# Reading the interface of a minibinder against hydroxymyristoyl-ACP dehydratase

The target is a hydroxymyristoyl-ACP dehydratase from unclassified Zetaproteobacteria.

Target sequence: MSDFFTHSIDIPADHPCFEGHFPGFPVFPAVAQLSLLTEAIAILHGGRCVIAAIASAKFLSPLGPGATVIVELRQRGDNSIDFVIRTAALVVAKGKLTYRMVEP

Its site combines an exposed strand edge, a neighboring helix with a largely nonpolar face, and a loop rich in aromatic residues. The binder is an 88-residue minibinder.

Starting design: QPGEYYPDLSMRVDADGRRVKFDQSIRTPLDELTDAEIRALPDYFRANALAFVRENGGNRGRWRLVADEVDVDRDDGYLYMSVTFTRL

Predicted starting complex, target first:
Amino acid sequence: MSDFFTHSIDIPADHPCFEGHFPGFPVFPAVAQLSLLTEAIAILHGGRCVIAAIASAKFLSPLGPGATVIVELRQRGDNSIDFVIRTAALVVAKGKLTYRMVEP
Amino acid sequence: QPGEYYPDLSMRVDADGRRVKFDQSIRTPLDELTDAEIRALPDYFRANALAFVRENGGNRGRWRLVADEVDVDRDDGYLYMSVTFTRL
Repeated sequence: MSDFFTHSIDIPADHPCFEGHFPGFPVFPAVAQLSLLTEAIAILHGGRCVIAAIASAKFLSPLGPGATVIVELRQRGDNSIDFVIRTAALVVAKGKLTYRMVEP
Repeated sequence: QPGEYYPDLSMRVDADGRRVKFDQSIRTPLDELTDAEIRALPDYFRANALAFVRENGGNRGRWRLVADEVDVDRDDGYLYMSVTFTRL
């Protein structure tokens, strides 16, 4: 059963969330990466979503300025998705989420 | 430089959408960060969490911080943070 979707996102080198996080080794914060998921879900389902829960997301590699990431979404039910955020070389994050679509 | 960066993050919106809680734990070599950098981590977490809540819920309401928690264990290289927002 095919329930797999991917979406590519470029991380701007000058993204504000790198400011001060951390001097000499900029890292895109884990919480900020949740916006990559909402963007990808919105494209997958053709509308704005609300993430209702993330029970546990593991962040396995730092994400630096100027990276291109691939968000992988695997639909697991009506409102459940398994996700991976990766670069070409490394898994950055993985977890499970529940969501709902926002009505127009 | 952090030797290893392994955040574990959870987030939950309550059933009526009026309350959101984030929990984050980080295992990192805290001895490689200055005291100022360690003190700044909760501020970055709070700011980024608030930004996400506004995006995730749209612009329909304003959000107020109603609780936060920070626990630092420099010996084990462990930092726990949580923030809770409620919709005004």

The binder's first strand pairs with the target through backbone hydrogen bonds to target Ala52, Ile54, Ala57 and Phe59. Its helix lies across target Val31, Leu34, Ser35 and Thr38 and reaches the loop around target Phe22. All structures and binding effects described here are computational predictions, and none is an experimental finding.

Every mutation is in the binder, and each design is built from, and compared with, the best design so far.

## The paired strand and the helix beside it

What does Pro7Asp + Leu9Arg do? Pro7 touches target Ala30 and Phe59, while Leu9 sits among target Ala30, Val31, Leu34 and Phe59. Both contribute backbone hydrogen bonds.

The pair is predicted to be very harmful, and no reliable bound arrangement emerges. Placing charges against a nonpolar surface is the likely cost, although the two mutations cannot be judged separately.

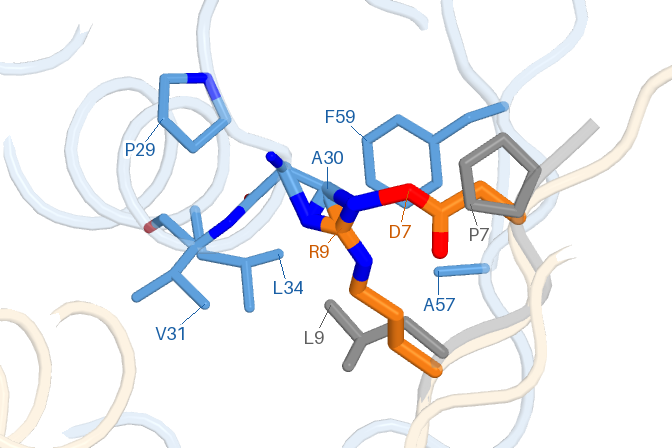
Pro7Asp + Leu9Arg, with old side chains gray and new ones orange, beside target Ala30, Val31, Leu34 and Phe59 in blue. Dashes in these pictures mark polar contacts in a single prediction; a bond that most other predictions lack is treated as absent in the text.

How does Gln1Lys + Phe52Thr fare? Gln1 has no lasting target contact, whereas Phe52, on the binder's helix, covers target Leu34, Ser35 and Thr38.

This combination is predicted to be harmless, with no gain. Lys1 stays free. Thr52 still touches target Leu34 and forms hydrogen bonds with target Ser35 and the Val31 backbone, which may compensate for the missing ring.

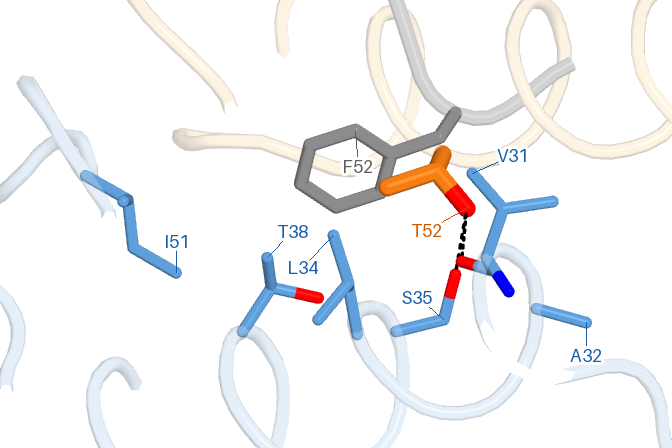
Phe52Thr beside target Val31, Leu34, Ser35 and Thr38.

Does Arg12Asn matter? Arg12, on the paired strand, only grazes target Ala52 and Ala53.

The mutation is predicted to be neutral. Asn12 makes the same faint contact, suggesting that this side chain contributes little to the interface.

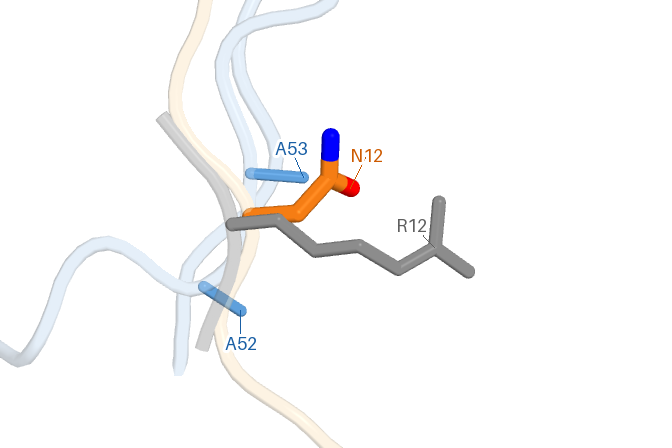
Arg12Asn beside target Ala52 and Ala53.

What follows from Leu41Ala? Leu41 extends from the binder's helix to target Phe22.

Shortening it is predicted to be harmless. Ala41 has no lasting target contact, but binder Glu37 now meets target Phe22 and may partly stand in for leucine.

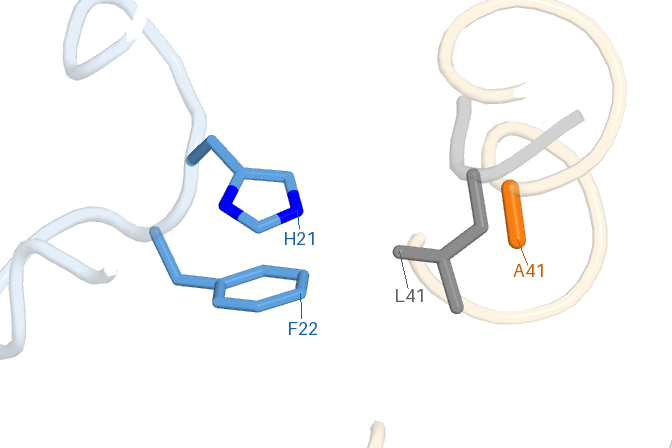
Leu41Ala near target His21 and Phe22.

What about Met11Ile + Tyr44Leu? Met11 touches target Ile51 and pairs with the target Ile54 backbone. Tyr44 rests against target Gly20 and His21, hydrogen-bonding to the former's backbone.

Together they are predicted to be very harmful, leaving no dependable model of the complex. Branched isoleucine might fit poorly where flexible methionine lies, and leucine lacks tyrosine's ring and hydroxyl. Either or both could be responsible.

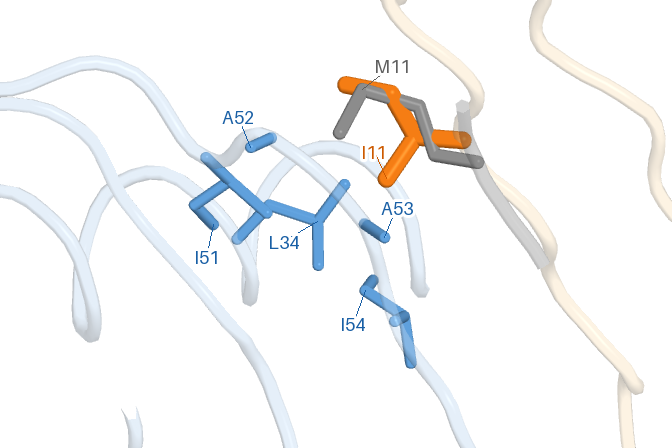
Met11Ile beside target Leu34, Ile51 and Ile54.

## The surface around target Val31 and Leu34

What is the effect of Leu9Phe? Leu9 occupies the nonpolar patch formed by target Ala30, Val31, Leu34 and Phe59.

The mutation is predicted to be harmful. Phe9 keeps the backbone bond and most neighbors, and leans on target Ala57, but both it and binder Pro7 lose target Ala30. The rigid ring probably fits this space less well than leucine.

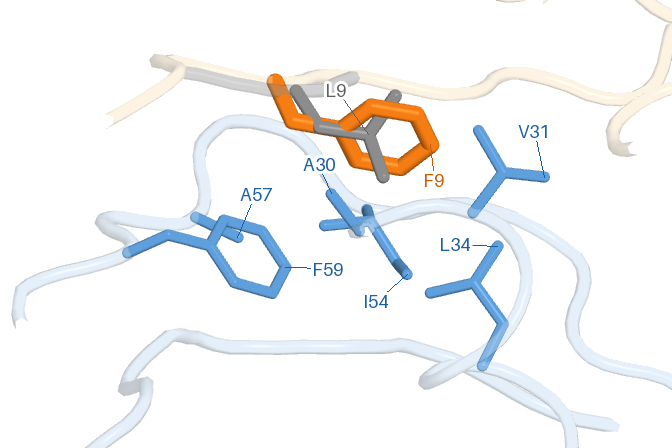
Leu9Phe among target Ala30, Val31, Leu34, Ala57 and Phe59.

How does Val13Ile + Phe52Thr compare? Val13 touches target Ala52 and pairs with its backbone, while Phe52 lies over target Leu34, Ser35 and Thr38.

This pair is predicted to be harmful. Ile13 keeps valine's contacts. Thr52 again meets target Leu34 and bonds to the Val31 backbone, but lacks its earlier bond to target Ser35, and binder Leu9 loses target Ala30. Threonine's compensation may depend on context, though isoleucine could carry its own cost.

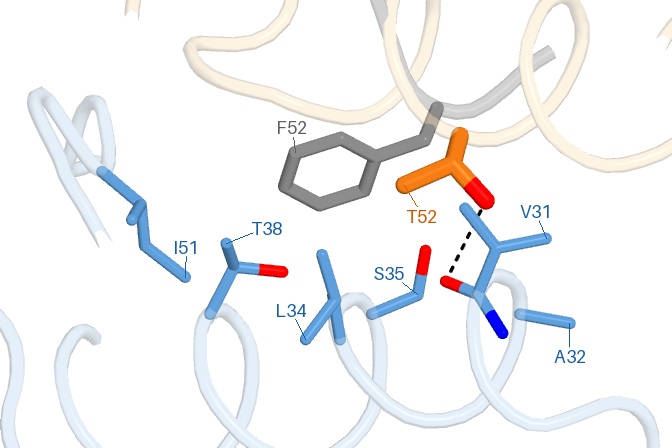
Phe52Thr near target Val31, Leu34, Ser35 and Ile51.

What does Phe52Asn do alone? The original ring spans Leu34, Ser35 and Thr38 on the target's helix.

It is predicted to be very harmful. Asn52 touches target Val31 and Leu34 without threonine's hydrogen bonds, and binder Asn56 loses its hold on target Ile51. A plausible reason is that a polar amide gives up water here without finding a bonding partner.

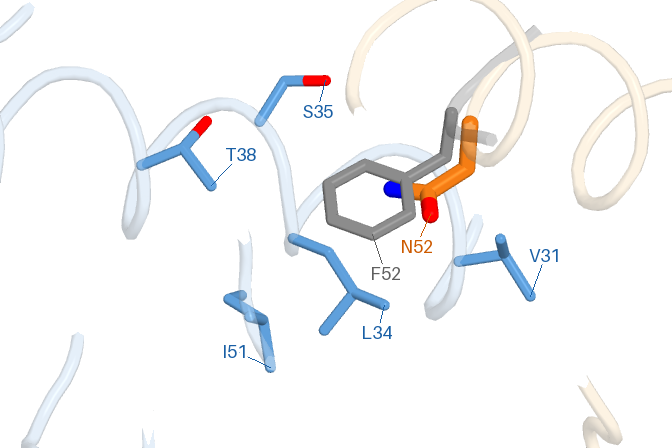
Phe52Asn beside target Val31, Leu34, Ser35, Thr38 and Ile51.

What happens with Tyr6Leu + Leu9Phe? Tyr6 rests on target Leu60, and Leu9 fills the patch between the target's helix and its Phe59.

The combination is predicted to be very harmful. Leu6 merely brushes target Phe59. Phe9 keeps leucine's nonpolar neighbors but loses the backbone bond to target Ala57, and binder Tyr44 loses its bond to target Gly20. Since Leu9Phe alone costs less, replacing Tyr6 appears to add damage in this setting.

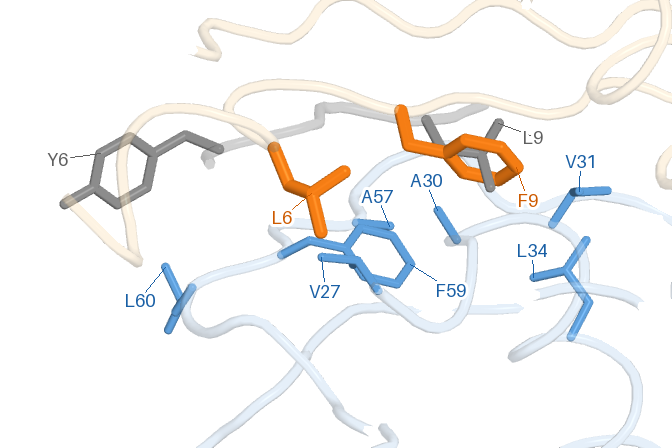
Tyr6Leu + Leu9Phe beside target Val31, Leu34, Ala57, Phe59 and Leu60.

## The strand edge and its surroundings

How does the design respond to Asn56Asp? Asn56, on the binder's helix, touches target Val50 and Ile51 and hydrogen-bonds to the latter's backbone.

The swap is predicted to be harmless. Asp56 retains only target Val50, as expected when a carboxylate cannot donate the bond. That bond therefore seems dispensable, and its loss alone is unlikely to explain Phe52Asn.

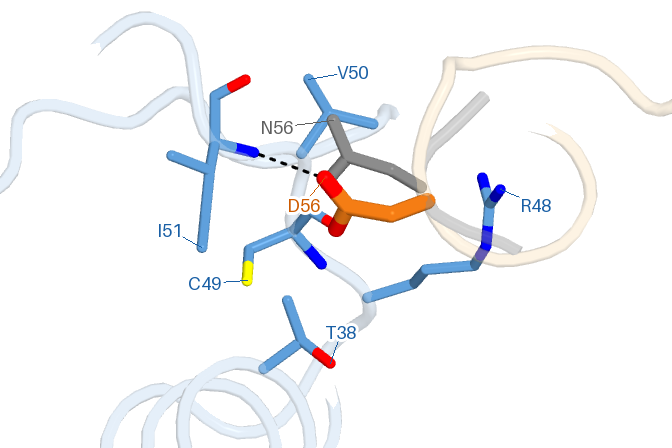
Asn56Asp near target Arg48, Val50 and Ile51.

What does Val13Trp change? Val13 meets target Ala52 through both packing and backbone pairing.

Its effect is predicted to be neutral. Trp13 preserves both interactions, reaches target Val50 and bonds to the target Ile51 backbone, while binder Asn56 stops packing against that isoleucine. There seems to be room for bulk, but no reward for it.

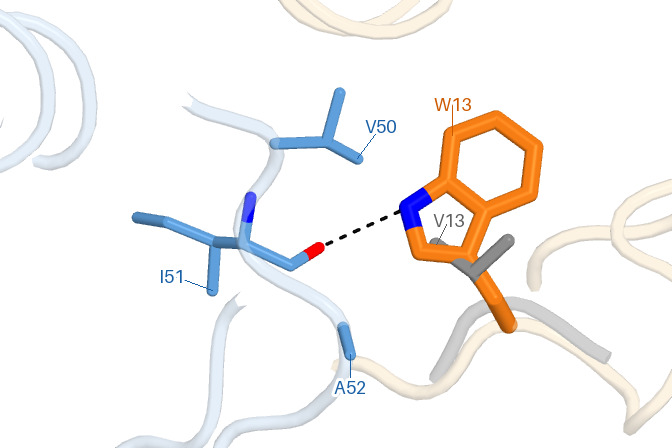
Val13Trp beside target Val50, Ile51 and Ala52.

How does Gln1Phe + Leu9Met fare? Gln1 is free of the target, and Leu9 contacts target Ala30, Val31, Leu34 and Phe59.

The pair is predicted to be harmless. Phe1 reaches target Phe22 and Phe25, and Met9 keeps the backbone bond and every neighbor except target Ala30. Flexible, nonpolar methionine probably approximates leucine, although Phe1 could mask a cost.

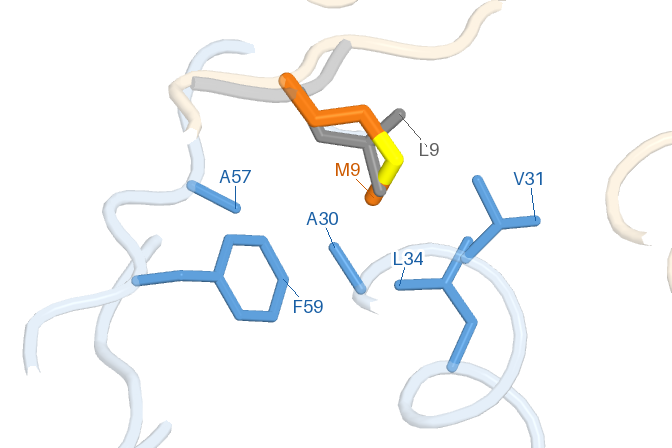
Leu9Met among target Ala30, Val31, Leu34 and Phe59.

Does Arg18Lys + Val70Ser make a difference? Neither Arg18, in a loop, nor Val70, on the third strand, has a lasting target contact.

These mutations are predicted to be neutral. The replacements also stay off the interface, which likely explains the result.

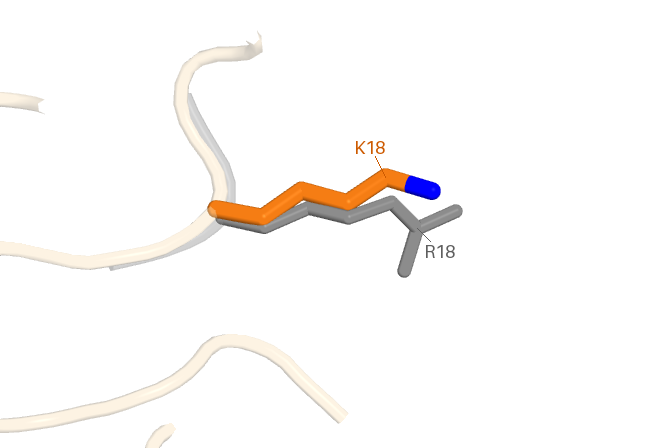
Arg18Lys, with no target residue close enough to be drawn.

What follows from Leu9Gln? Leu9 lies against target Ala30, Val31, Leu34 and Phe59 while pairing with target Ala57.

This single mutation is predicted to be very harmful, and the binder can no longer be placed with confidence. Glutamine resembles methionine in size, so polarity is the likely problem. Position 9 appears to need nonpolar character as well as a suitable shape.

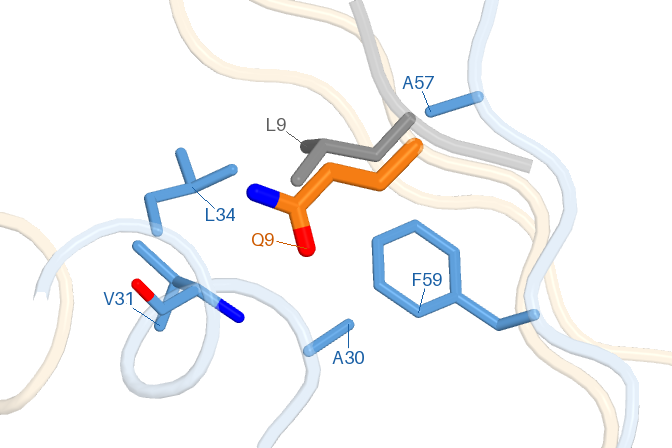
Leu9Gln beside target Ala30, Val31, Leu34, Ala57 and Phe59.

What about Ser10Glu + Glu55Met? Ser10 skims target Ile54 and Ala55, and Glu55 hydrogen-bonds to target Ser35.

Together they are predicted to be harmless, and the starting sequence remains the best design so far. Glu10 stays marginal, while Met55 lies against target Ser35 and Thr38. Packing may replace the hydrogen bond at about equal value.

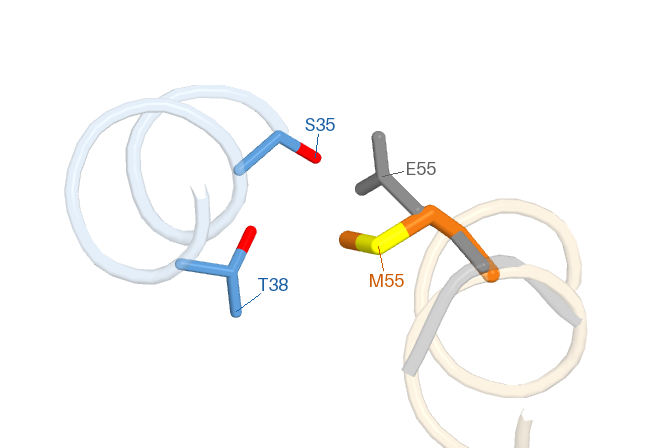
Glu55Met beside target Ser35 and Thr38.

## Target Phe59 and the aromatic loop

What does Glu4Phe + Pro7Ala do? Glu4, in a loop, has no lasting target contact. Pro7 touches target Ala30 and Phe59 and pairs with the latter's backbone.

The pair is predicted to be helpful and is carried forward as the best design so far. Phe4 finds no lasting partner on the target, Ala7 keeps both interactions with target Phe59 but loses Ala30, and binder Leu33 gains target Phe22. These contacts do not clearly explain the gain. Removing proline might relax the strand, but neither mutation can be credited alone.

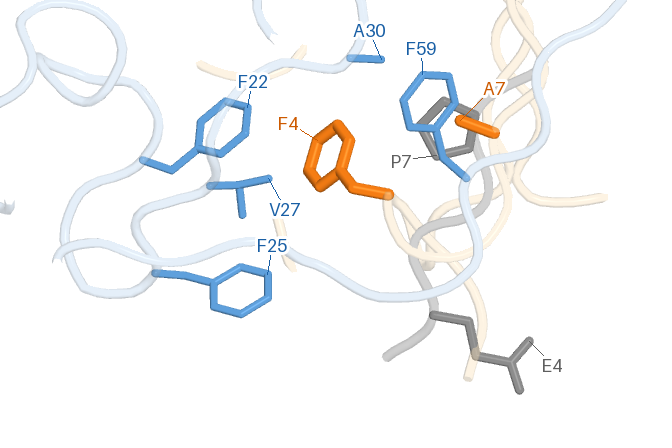
Glu4Phe + Pro7Ala near target Phe22, Phe25, Val27, Ala30 and Phe59.

How does Ala7Val + Glu55Asp compare? Ala7 contacts target Phe59. Glu55 bonds to target Ser35 and, through its backbone, to target Arg48.

The change is predicted to be neutral and is not kept. Val7 adds contact with target Ala30, while the shorter Asp55 scarcely reaches target Ser35, Thr38 and Arg48. A gain and a loss may cancel, or both may be unimportant.

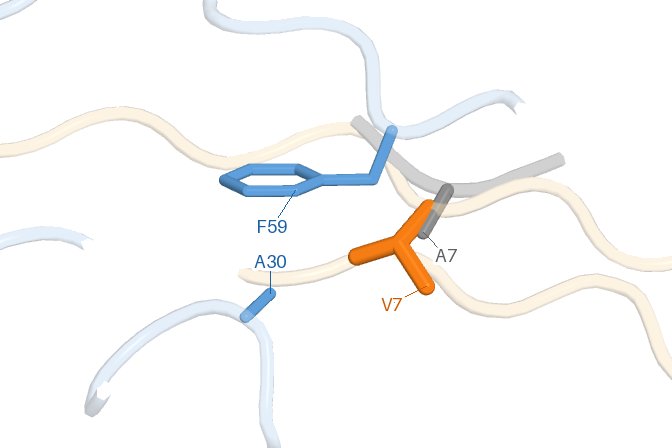
Ala7Val beside target Ala30 and Phe59.

What is the effect of Leu41Ile? Leu41 still rests against target Phe22.

The mutation is predicted to be helpful and joins the best design so far. Ile41 touches the same ring, but contacts shift elsewhere. Binder Tyr5 gains target His21 and Val27 and a hydrogen bond to the target Ala30 backbone. Meanwhile, binder Tyr44 loses target His21 and its bond to Gly20, and binder Leu33 leaves target Phe22. Since alanine here was neutral in the starting design, the benefit may come from isoleucine's shape resettling the interface around this loop.

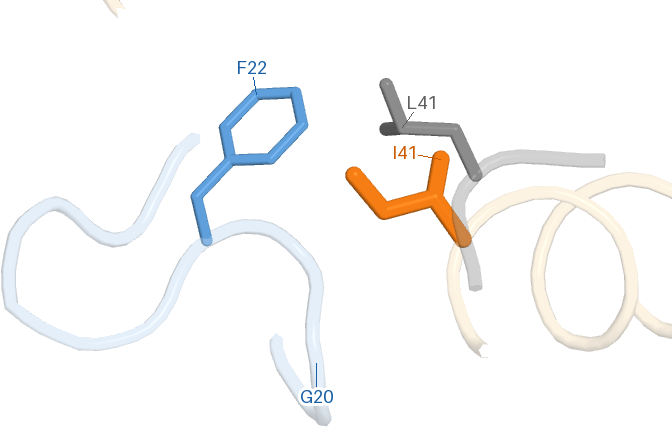
Leu41Ile beside target Gly20 and Phe22.

What happens with Tyr6Glu? Tyr6, on the paired strand, lies against target Leu60.

It is predicted to be harmless, but brings no gain and is not kept. Glu6 only grazes target Phe59 and Leu60, and binder Asp8 loses its bond to target Ser56. The ring seems dispensable here, so the earlier cost of Tyr6Leu may reflect leucine itself, its pairing with Phe9 or the different background.

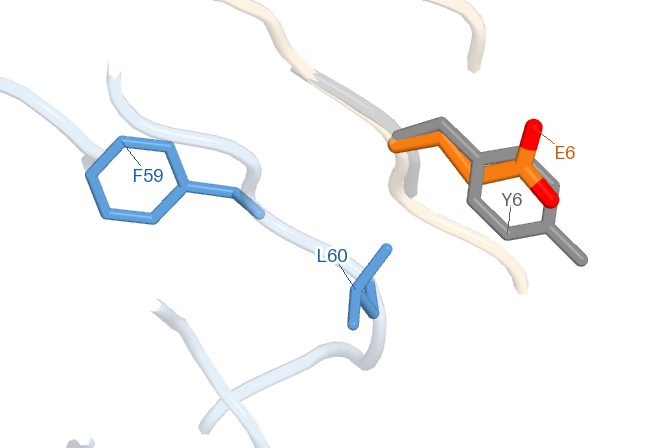
Tyr6Glu beside target Phe59 and Leu60.

## The whole interface

The best design overall carries Glu4Phe + Pro7Ala + Leu41Ile. Together these mutations are predicted to be very helpful relative to the start, and the interface is modelled with confidence.

Final design: QPGFYYADLSMRVDADGRRVKFDQSIRTPLDELTDAEIRAIPDYFRANALAFVRENGGNRGRWRLVADEVDVDRDDGYLYMSVTFTRL

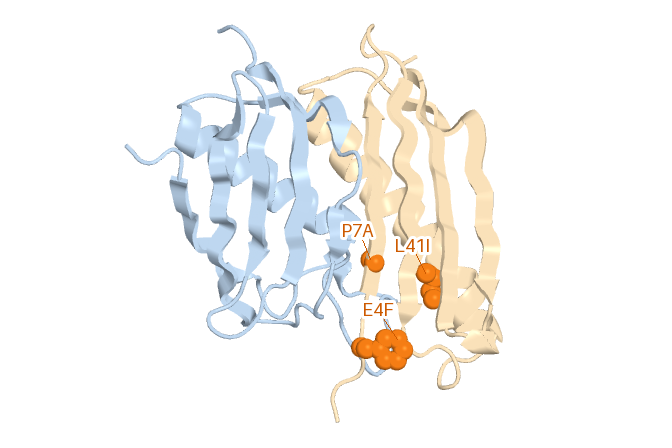
The final complex, with the target pale blue, the binder pale orange and side chains that differ from the start as orange spheres.

The predictions favor a binder strand that pairs with the target's edge through positions 7, 9, 11 and 13. The clearest side-chain preference is at binder position 9, where a medium-sized nonpolar residue meets target Val31, Leu34 and Phe59. Leucine suits it, and methionine is tolerated alongside Gln1Phe. On the binder's helix, Phe52 is the dependable cover for target Leu34, Ser35 and Thr38, with threonine tolerated in only one of its two settings.

Near the target's aromatic loop, the predictions favor binder Ile41 together with Phe4 and Ala7, an arrangement in which binder Tyr5 engages the target. Binder positions 1, 10, 12, 55 and 56 accept the substitutions tried without benefit, as do position 13 with tryptophan and position 6 with glutamate.

The predictions argue against glutamine or phenylalanine at binder position 9, asparagine at 52, and charges at 7 and 9 together. They also disfavor Met11Ile + Tyr44Leu, so retaining binder Met11 and Tyr44 is the cautious choice.